Q: The target is a DUF1508 domain-containing protein from Chryseobacterium, possibly a single domain of it: MAKYIIRKSFDGKYWWVLIAPNGDNLLTSDAYTSKEGCLNGVQTSKESLKDSNFKMLMTARKYEPYFTQIADNYQILARSEIYPAAYARDAATDTVKNYAADAVIEDLS
The starting binder is an antibody Fv: VH: EVKLLESGGGLVQPGGSLKLSCAASGFTSTFGWMNWVRQAPGKGLEWIGEIELEGSEINYTPSLKDKFIISRDNAKNTLYLQMIKVRSEDTALYYCVRYDLQVQSFSSWGQGTLVTVSA VL: QAVVTQESALTTSPGETVTLTCRSSTGAVTEDHYANWVQEKPDHLFTGLIGGTDFRIPGVPARFSGSLIGDKAALTITGAQTEDEAIYFCALPTREADVFGGGTKLTVL

Here is the predicted structure of the unmutated complex.
Amino acid sequence: MAKYIIRKSFDGKYWWVLIAPNGDNLLTSDAYTSKEGCLNGVQTSKESLKDSNFKMLMTARKYEPYFTQIADNYQILARSEIYPAAYARDAATDTVKNYAADAVIEDLS
Amino acid sequence: EVKLLESGGGLVQPGGSLKLSCAASGFTSTFGWMNWVRQAPGKGLEWIGEIELEGSEINYTPSLKDKFIISRDNAKNTLYLQMIKVRSEDTALYYCVRYDLQVQSFSSWGQGTLVTVSA
Amino acid sequence: QAVVTQESALTTSPGETVTLTCRSSTGAVTEDHYANWVQEKPDHLFTGLIGGTDFRIPGVPARFSGSLIGDKAALTITGAQTEDEAIYFCALPTREADVFGGGTKLTVL
Repeated sequence: MAKYIIRKSFDGKYWWVLIAPNGDNLLTSDAYTSKEGCLNGVQTSKESLKDSNFKMLMTARKYEPYFTQIADNYQILARSEIYPAAYARDAATDTVKNYAADAVIEDLS
Repeated sequence: EVKLLESGGGLVQPGGSLKLSCAASGFTSTFGWMNWVRQAPGKGLEWIGEIELEGSEINYTPSLKDKFIISRDNAKNTLYLQMIKVRSEDTALYYCVRYDLQVQSFSSWGQGTLVTVSA
Repeated sequence: QAVVTQESALTTSPGETVTLTCRSSTGAVTEDHYANWVQEKPDHLFTGLIGGTDFRIPGVPARFSGSLIGDKAALTITGAQTEDEAIYFCALPTREADVFGGGTKLTVL
């Protein structure tokens, strides 16, 4: 079962991560000033699962694949890990699409 | 909201050195880059270099590599630019800039700190 | 070293659509260049507008859009306003550095 984990940083900001069923980190969010905002971000992430909600990207210097999730209003939601190859990045995107809607929320904040 | 505040600029003699600081707040991502960019009077923008937020990789414009040292104090969320053996052409406003890997963008700019190299 | 070339100056009128372009000396600008556009207003106030070729940074007015037109990156202002009078820089990466263009001074009369 995939899960969203809510965490709180030392400076009082909140963020979430999406963890795959195999334990891999799929997405890490930006910071939120409130837990309510962070939980709303999780809900938006669960609703942003079309192809148009994902950007397939490469780092400039080392040309390493990653992706981001964006909302329908083009708000930036989260960034993936760096992958060793484009096929691994693409597979991770499919995992998000397949598991995020039904992922449980674990509040560790 | 990301906030960037440069400091440490001022008057310096040719051949001297100077260390600039950038206090950063409002982001928690361990991925992305902080950058130094400068603008000499009446000129355009010159990218100096970048440091990965975790501090594992640092890159410089090749012609500037021996003139600057970029570093970061993760505990203080502070970025530094050490200037070495400054010359008059190093007179400029120096900007700290966040590069957001989520959309490959120079998303947040500081107000700049002025370095004046005067004989 | 790559040279990034922009129009030196353009003039438009309120309500008009204007397009600024950004060319690389090394070849066609592609989606993998992730072209950036930055606005400079007096006194030396820099604001990021577009990243990733076409992504509007949150908070930037909807009249600003980024694209590829032929071999160049483009910034389009649809319905220019008097406050859009500014200098606009594009930035393109190389394997070694990011390179800014010389900037386009946009006058809105």
Where do they meet?

A: All structures and outcomes here are predictions, with no binding measurements behind them. Numbering runs sequentially along each chain; H: and L: mark the antibody's heavy and light chains, and unprefixed residues are the target's. CDR-H3 lies across strands carrying Leu57, Tyr66, Thr68, Ala78 and Arg79, and reaches loop residue Ile76. Acidic antibody side chains pair with Lys55 and with the loop bearing Arg61 and Lys62.

Q: What does H:Phe31His/L:Tyr34His/L:Phe55Tyr do?

A: It is disfavored by the calculation. Originally H:Phe31 rests against Arg79, L:Tyr34 against Leu57 and Met58, and L:Phe55 against Ile70 and Ile76. More polar rings may suit these surfaces less, but the variant's pose is too uncertain to tell.

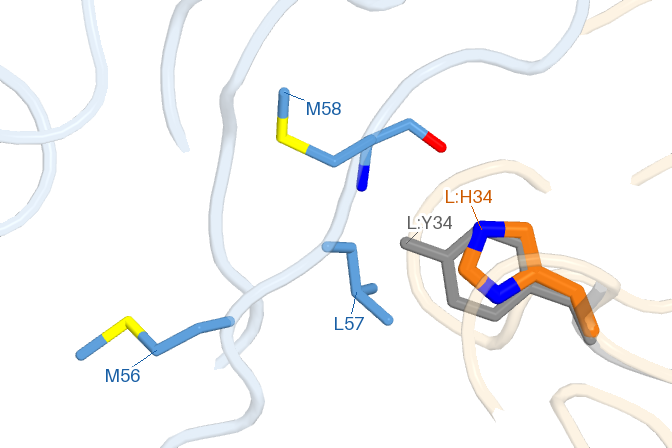
L:Tyr34His is overlaid on the earlier pose near Met56, Leu57 and Met58, with the old side chain gray, the new orange and target residues blue. These views use one predicted model apiece and draw its polar contacts as dashes; the discussion ignores those that don't recur across predictions.

Q: And L:Phe55Ile/L:Asp98Gly?

A: This is expected to be a weaker binder. It gives up the ring beside Ile70 and Ile76 and the L:Asp98 salt bridge to Arg61. Either loss could matter; no reliable pose emerges.

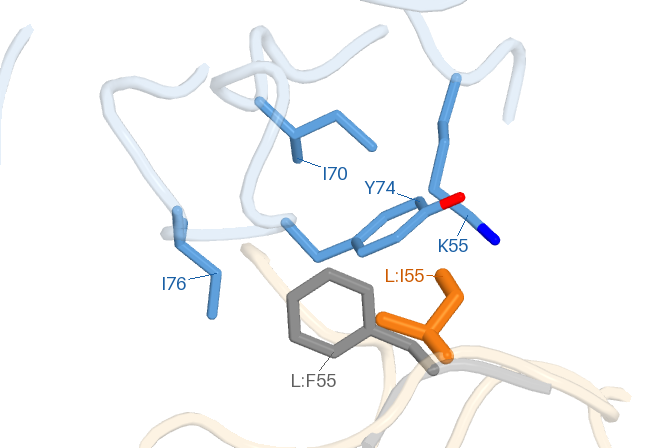
L:Phe55Ile is overlaid on the earlier pose near Lys55, Ile70, Tyr74 and Ile76.

Q: How does H:Phe31Leu/L:Thr94Ile fare?

A: The calculation strongly disfavors it, leaving the binding geometry unsettled. Leucine lacks the flat face that H:Phe31 offers Arg79. L:Thr94 bonds to Arg61 through its backbone, so any harm from isoleucine might be indirect.

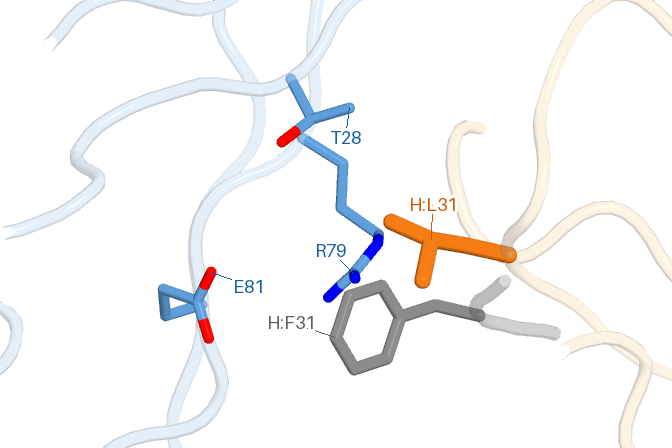
H:Phe31Leu is shown with Thr28, Arg79 and Glu81.

Q: What about H:Gln102Phe/L:Asp32Ile?

A: It is computed to be highly favorable and becomes the reference. In CDR-H3, H:Phe102 gives up glutamine's hydrogen bond to Asp30, keeps its contacts with Thr68, Ile76, Ala78 and Arg79, and adds a backbone bond to Thr68. H:Thr28 now bonds to Asp30. A ring plausibly suits this partly nonpolar patch, though L:Asp32Ile, without steady contact here, may also contribute.

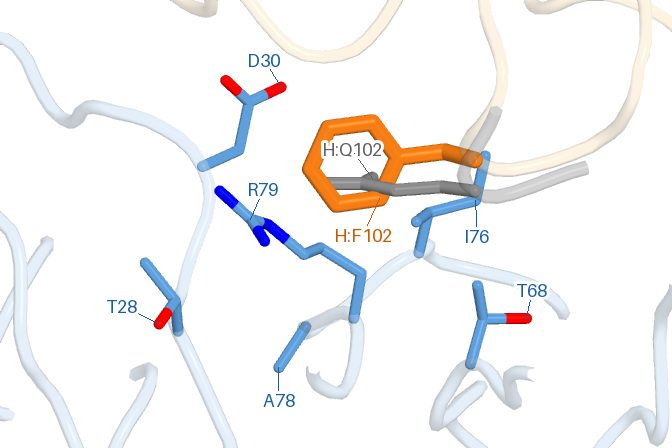
H:Gln102Phe is shown with Thr28, Asp30, Thr68, Ile76, Ala78 and Arg79.

Q: And H:Phe27Ala/H:Glu50Arg/H:Phe102Trp?

A: A much weaker binder is expected. H:Arg50 replaces a salt bridge to Arg61 with a nearby like charge, and the backbone bonds from L:Thr94 and L:Ala97 to Arg61 vanish, suggesting repulsion. H:Trp102 keeps most of phenylalanine's contacts, while H:Ala27 loses a faint one with Lys13.

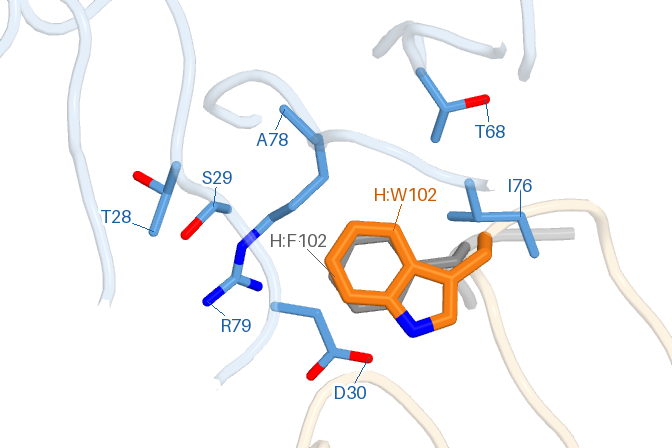
H:Phe102Trp is shown with Thr28, Ser29, Asp30, Thr68, Ile76, Ala78 and Arg79.

Q: What comes of H:Ser107Asp/L:His33Gln?

A: The calculation favors it, making it the reference. Neither old residue holds the target steadily; afterward L:Gln33 merely grazes Tyr63, and the H:Thr28 bond to Asp30 is gone. The contacts do not explain the gain.

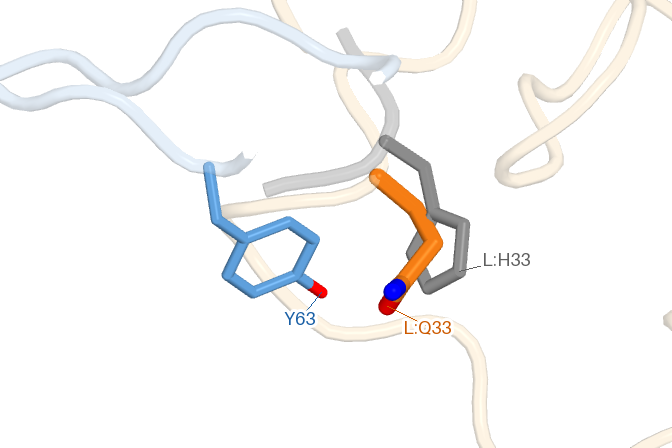
L:His33Gln is shown with Tyr63.

Q: What about H:Glu50Trp/H:Phe102Leu/L:Ile32Asn?

A: This is computed to be very unfavorable, with no trustworthy pose. It removes the H:Glu50 salt bridge to Arg61, the ring at H:102, and the isoleucine that in the reference leans on Tyr63. Their effects cannot be separated.

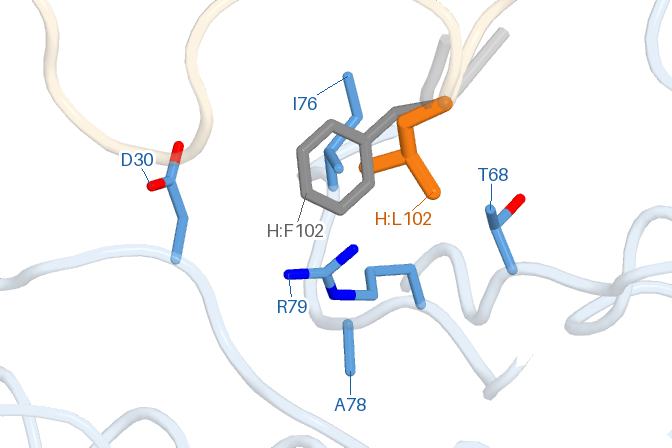
H:Phe102Leu is overlaid on the earlier pose near Asp30, Thr68, Ile76, Ala78 and Arg79.

Q: How does H:Thr30Lys/H:Ser56Thr do?

A: It is strongly disfavored by the calculation. In CDR-H1, H:Lys30 reaches Trp15, where threonine had no lasting partner; H:56 stays out of contact. Meanwhile H:Phe31 trades Tyr66 for Thr28, and H:Glu54 loses a salt bridge to Arg79. In this setting the rearrangement may cost more than it gains.

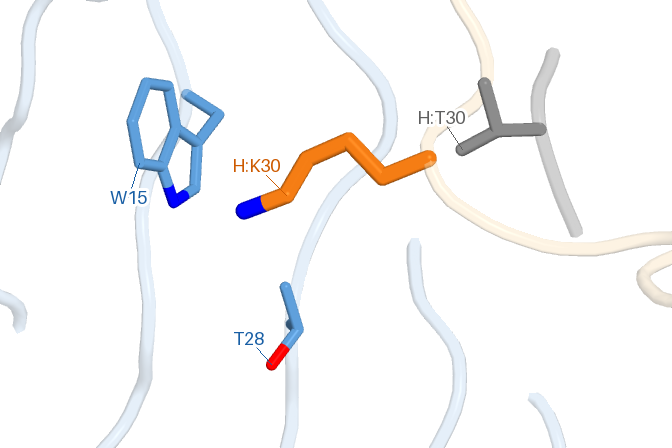
H:Thr30Lys is shown with Trp15 and Thr28.

Q: And H:Glu54Asp/L:Pro93Gln?

A: It is expected to be a weaker binder. H:Asp54 keeps the bridge to Arg79, and L:Gln93 settles against Ala60, which proline only brushed. These contacts give no clear cause.

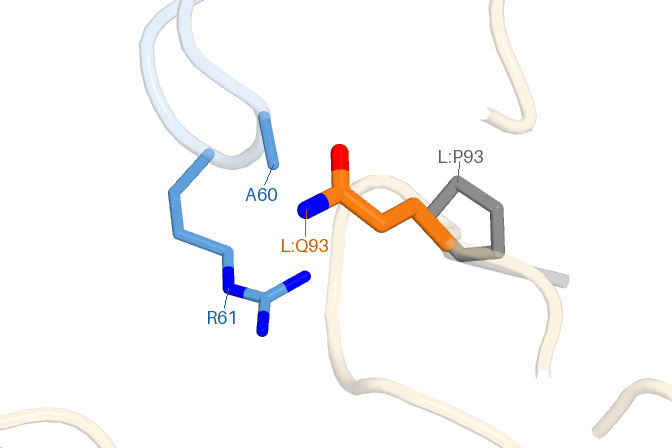
L:Pro93Gln is shown with Ala60 and Arg61.

Q: What does H:Glu57Tyr/L:Ile32Phe do?

A: The calculation disfavors it heavily. Tyrosine cannot reproduce the H:Glu57 salt bridge to Lys62, and phenylalanine adds bulk beside Tyr63. Without a dependable pose, both are only possible causes.

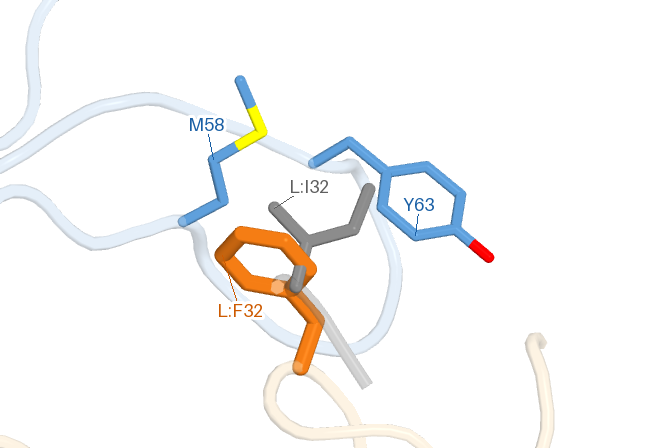
L:Ile32Phe is shown with Met58 and Tyr63.

Q: What about H:Thr30Lys/H:Ser105Ala/L:Tyr34Asn?

A: A far weaker binder is expected. L:Asn34 preserves tyrosine's hydrogen bond to the Met58 backbone but not its nonpolar contacts. H:Lys30 only skims Trp15, and H:105 remains uninvolved. The H:Glu54 bridge and H:Phe31 contact with Tyr66 disappear again, as does the H:Phe102 bond to Thr68, perhaps outweighing small gains elsewhere.

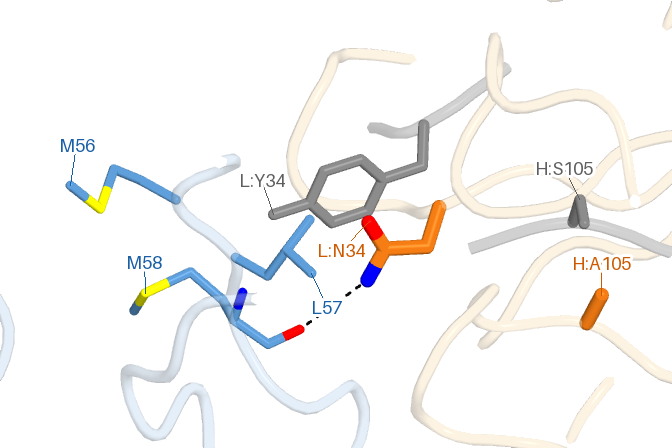
L:Tyr34Asn and H:Ser105Ala are shown with Met56, Leu57 and Met58.

Q: And H:Phe27Tyr/L:Thr94Ile/L:Arg95Gly?

A: This is computed to be very unfavorable, and its placement is uncertain. In the reference, H:Phe27 meets Lys13 and Ala31, L:Thr94 bonds to Arg61, and L:Arg95 lies against Tyr63. Glycine removes that last side chain and may loosen CDR-L3.

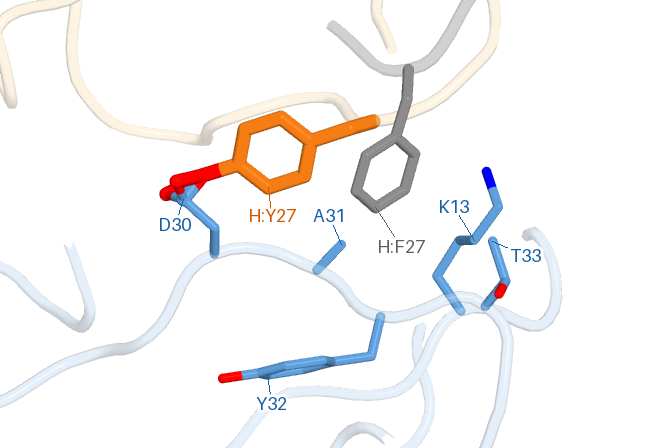
H:Phe27Tyr is shown with Lys13, Asp30, Ala31, Tyr32 and Thr33.

Q: How does H:Glu54Asp/L:Asp54Ile fare?

A: The calculation strongly disfavors it. The shorter H:Asp54 misses Arg79 this time, while L:54 stays marginal to Lys55. CDR-H3 loses its backbone bonds to Tyr66 and Thr68, and H:Asp100 approaches the like-charged Asp30, suggesting a poorer seating of the loop.

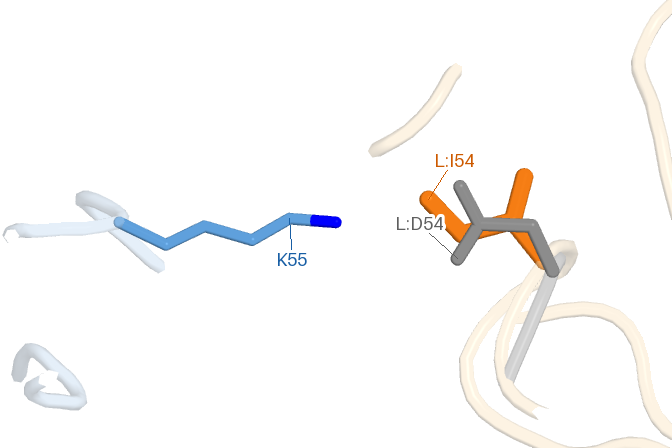
L:Asp54Ile is shown with Lys55, the old binder overlaid on the new pose.

Q: What about H:Glu52Asp/H:Tyr99Leu/L:Pro93Gly?

A: It is expected to be a stronger binder and becomes the reference. Neither heavy-chain position engages the target, and L:Gly93, like proline, only brushes Arg61. L:Gly52 gains a backbone bond to Lys55, but L:Tyr34 shifts from Leu57 and Met58 to Ala60, and H:Gln104 loses its bond to Tyr66. The benefit may be indirect.

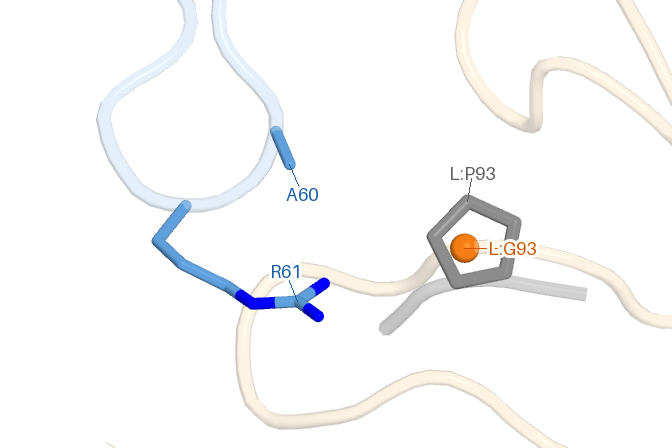
L:Pro93Gly is shown with Ala60 and Arg61.

Q: And H:Glu50Asp/H:Phe102Pro/L:Arg95Lys?

A: It is computed to be highly unfavorable, with no convincing pose. Aspartate shortens the reach toward Arg61, lysine alters the surface facing Tyr63, and proline removes both the ring and the backbone NH at H:102. Any of these could contribute.

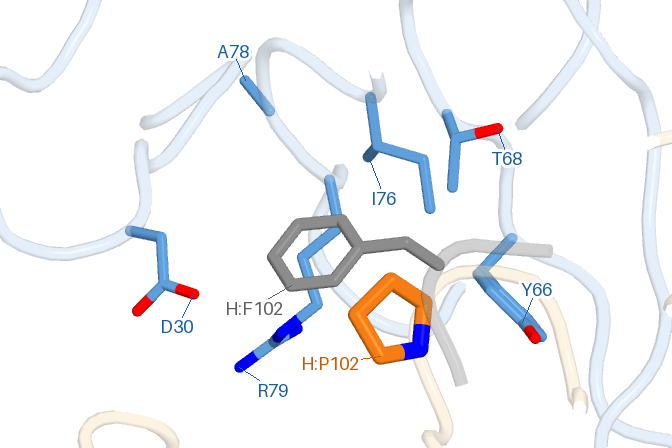
H:Phe102Pro is shown with Asp30, Tyr66, Thr68, Ile76, Ala78 and Arg79.

Q: What does H:Thr30Lys/H:Trp33Thr/H:Ser56Thr/L:Tyr34Asn do?

A: The calculation favors it, and it becomes the reference. Unlike threonine, H:Lys30 lies against Trp15, Thr28 and Asp30, with a backbone bond to Asp30. L:Asn34 exchanges the Ala60 contact for a bond to the Met58 backbone, and H:Gln104 regains Tyr66, although the H:Glu54 bridge is lost. H:33 and H:56 make no steady contact before or after.

Apart from H:Trp33Thr, these substitutions all appeared in strongly disfavored variants. Removing the bulky tryptophan may let CDR-H1 settle differently, but the reference has also changed since then, so the cause is not isolated.

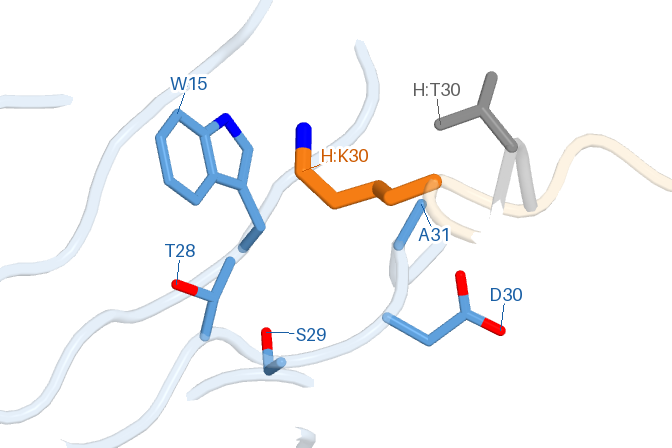
H:Thr30Lys is shown with Trp15, Thr28, Ser29, Asp30 and Ala31.

Q: Which design is best overall?

A: That last variant, which has a confidently modelled interface and is expected to be a much stronger binder than the start: VH: EVKLLESGGGLVQPGGSLKLSCAASGFTSKFGTMNWVRQAPGKGLEWIGEIDLEGTEINYTPSLKDKFIISRDNAKNTLYLQMIKVRSEDTALYYCVRLDLFVQSFDSWGQGTLVTVSA VL: QAVVTQESALTTSPGETVTLTCRSSTGAVTEIQNANWVQEKPDHLFTGLIGGTDFRIPGVPARFSGSLIGDKAALTITGAQTEDEAIYFCALGTREADVFGGGTKLTVL

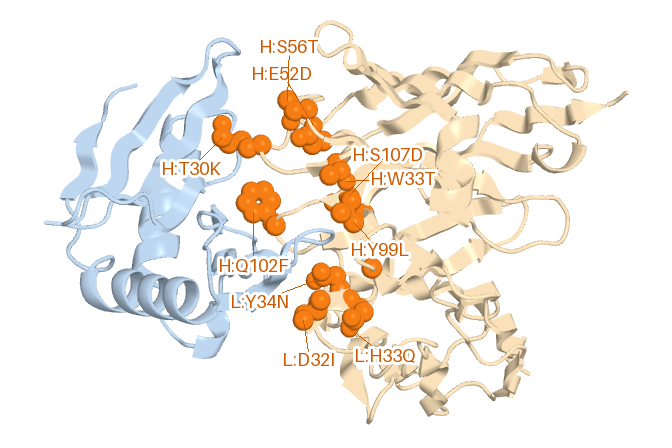
The final complex has the target in pale blue, the binder in pale orange and side chains differing from the start as orange spheres.

Q: What does this target want from a binder?

A: The predictions favor phenylalanine at H:102 over Thr68, Ile76, Ala78 and Arg79, with CDR-H3 hydrogen-bonded to Met58, Tyr66 and Thr68. They favor acids facing the basic residues: H:Glu50 and L:Asp98 at Arg61, H:Glu57 at Lys62, and L:Asp54 at Lys55. The best design also keeps phenylalanines at H:31 beside Arg79 and L:55 beside Ile70 and Ile76, with L:Ile32 and L:Arg95 against Tyr63 and the CDR-L3 backbone holding Arg61. H:Lys30 and the small, polar L:Asn34 are favored only in the final combination.

The predictions argue against positive charge near Arg61, removing or shortening those acids, and replacing those rings. Since every variant combines substitutions, each single-position preference remains an inference.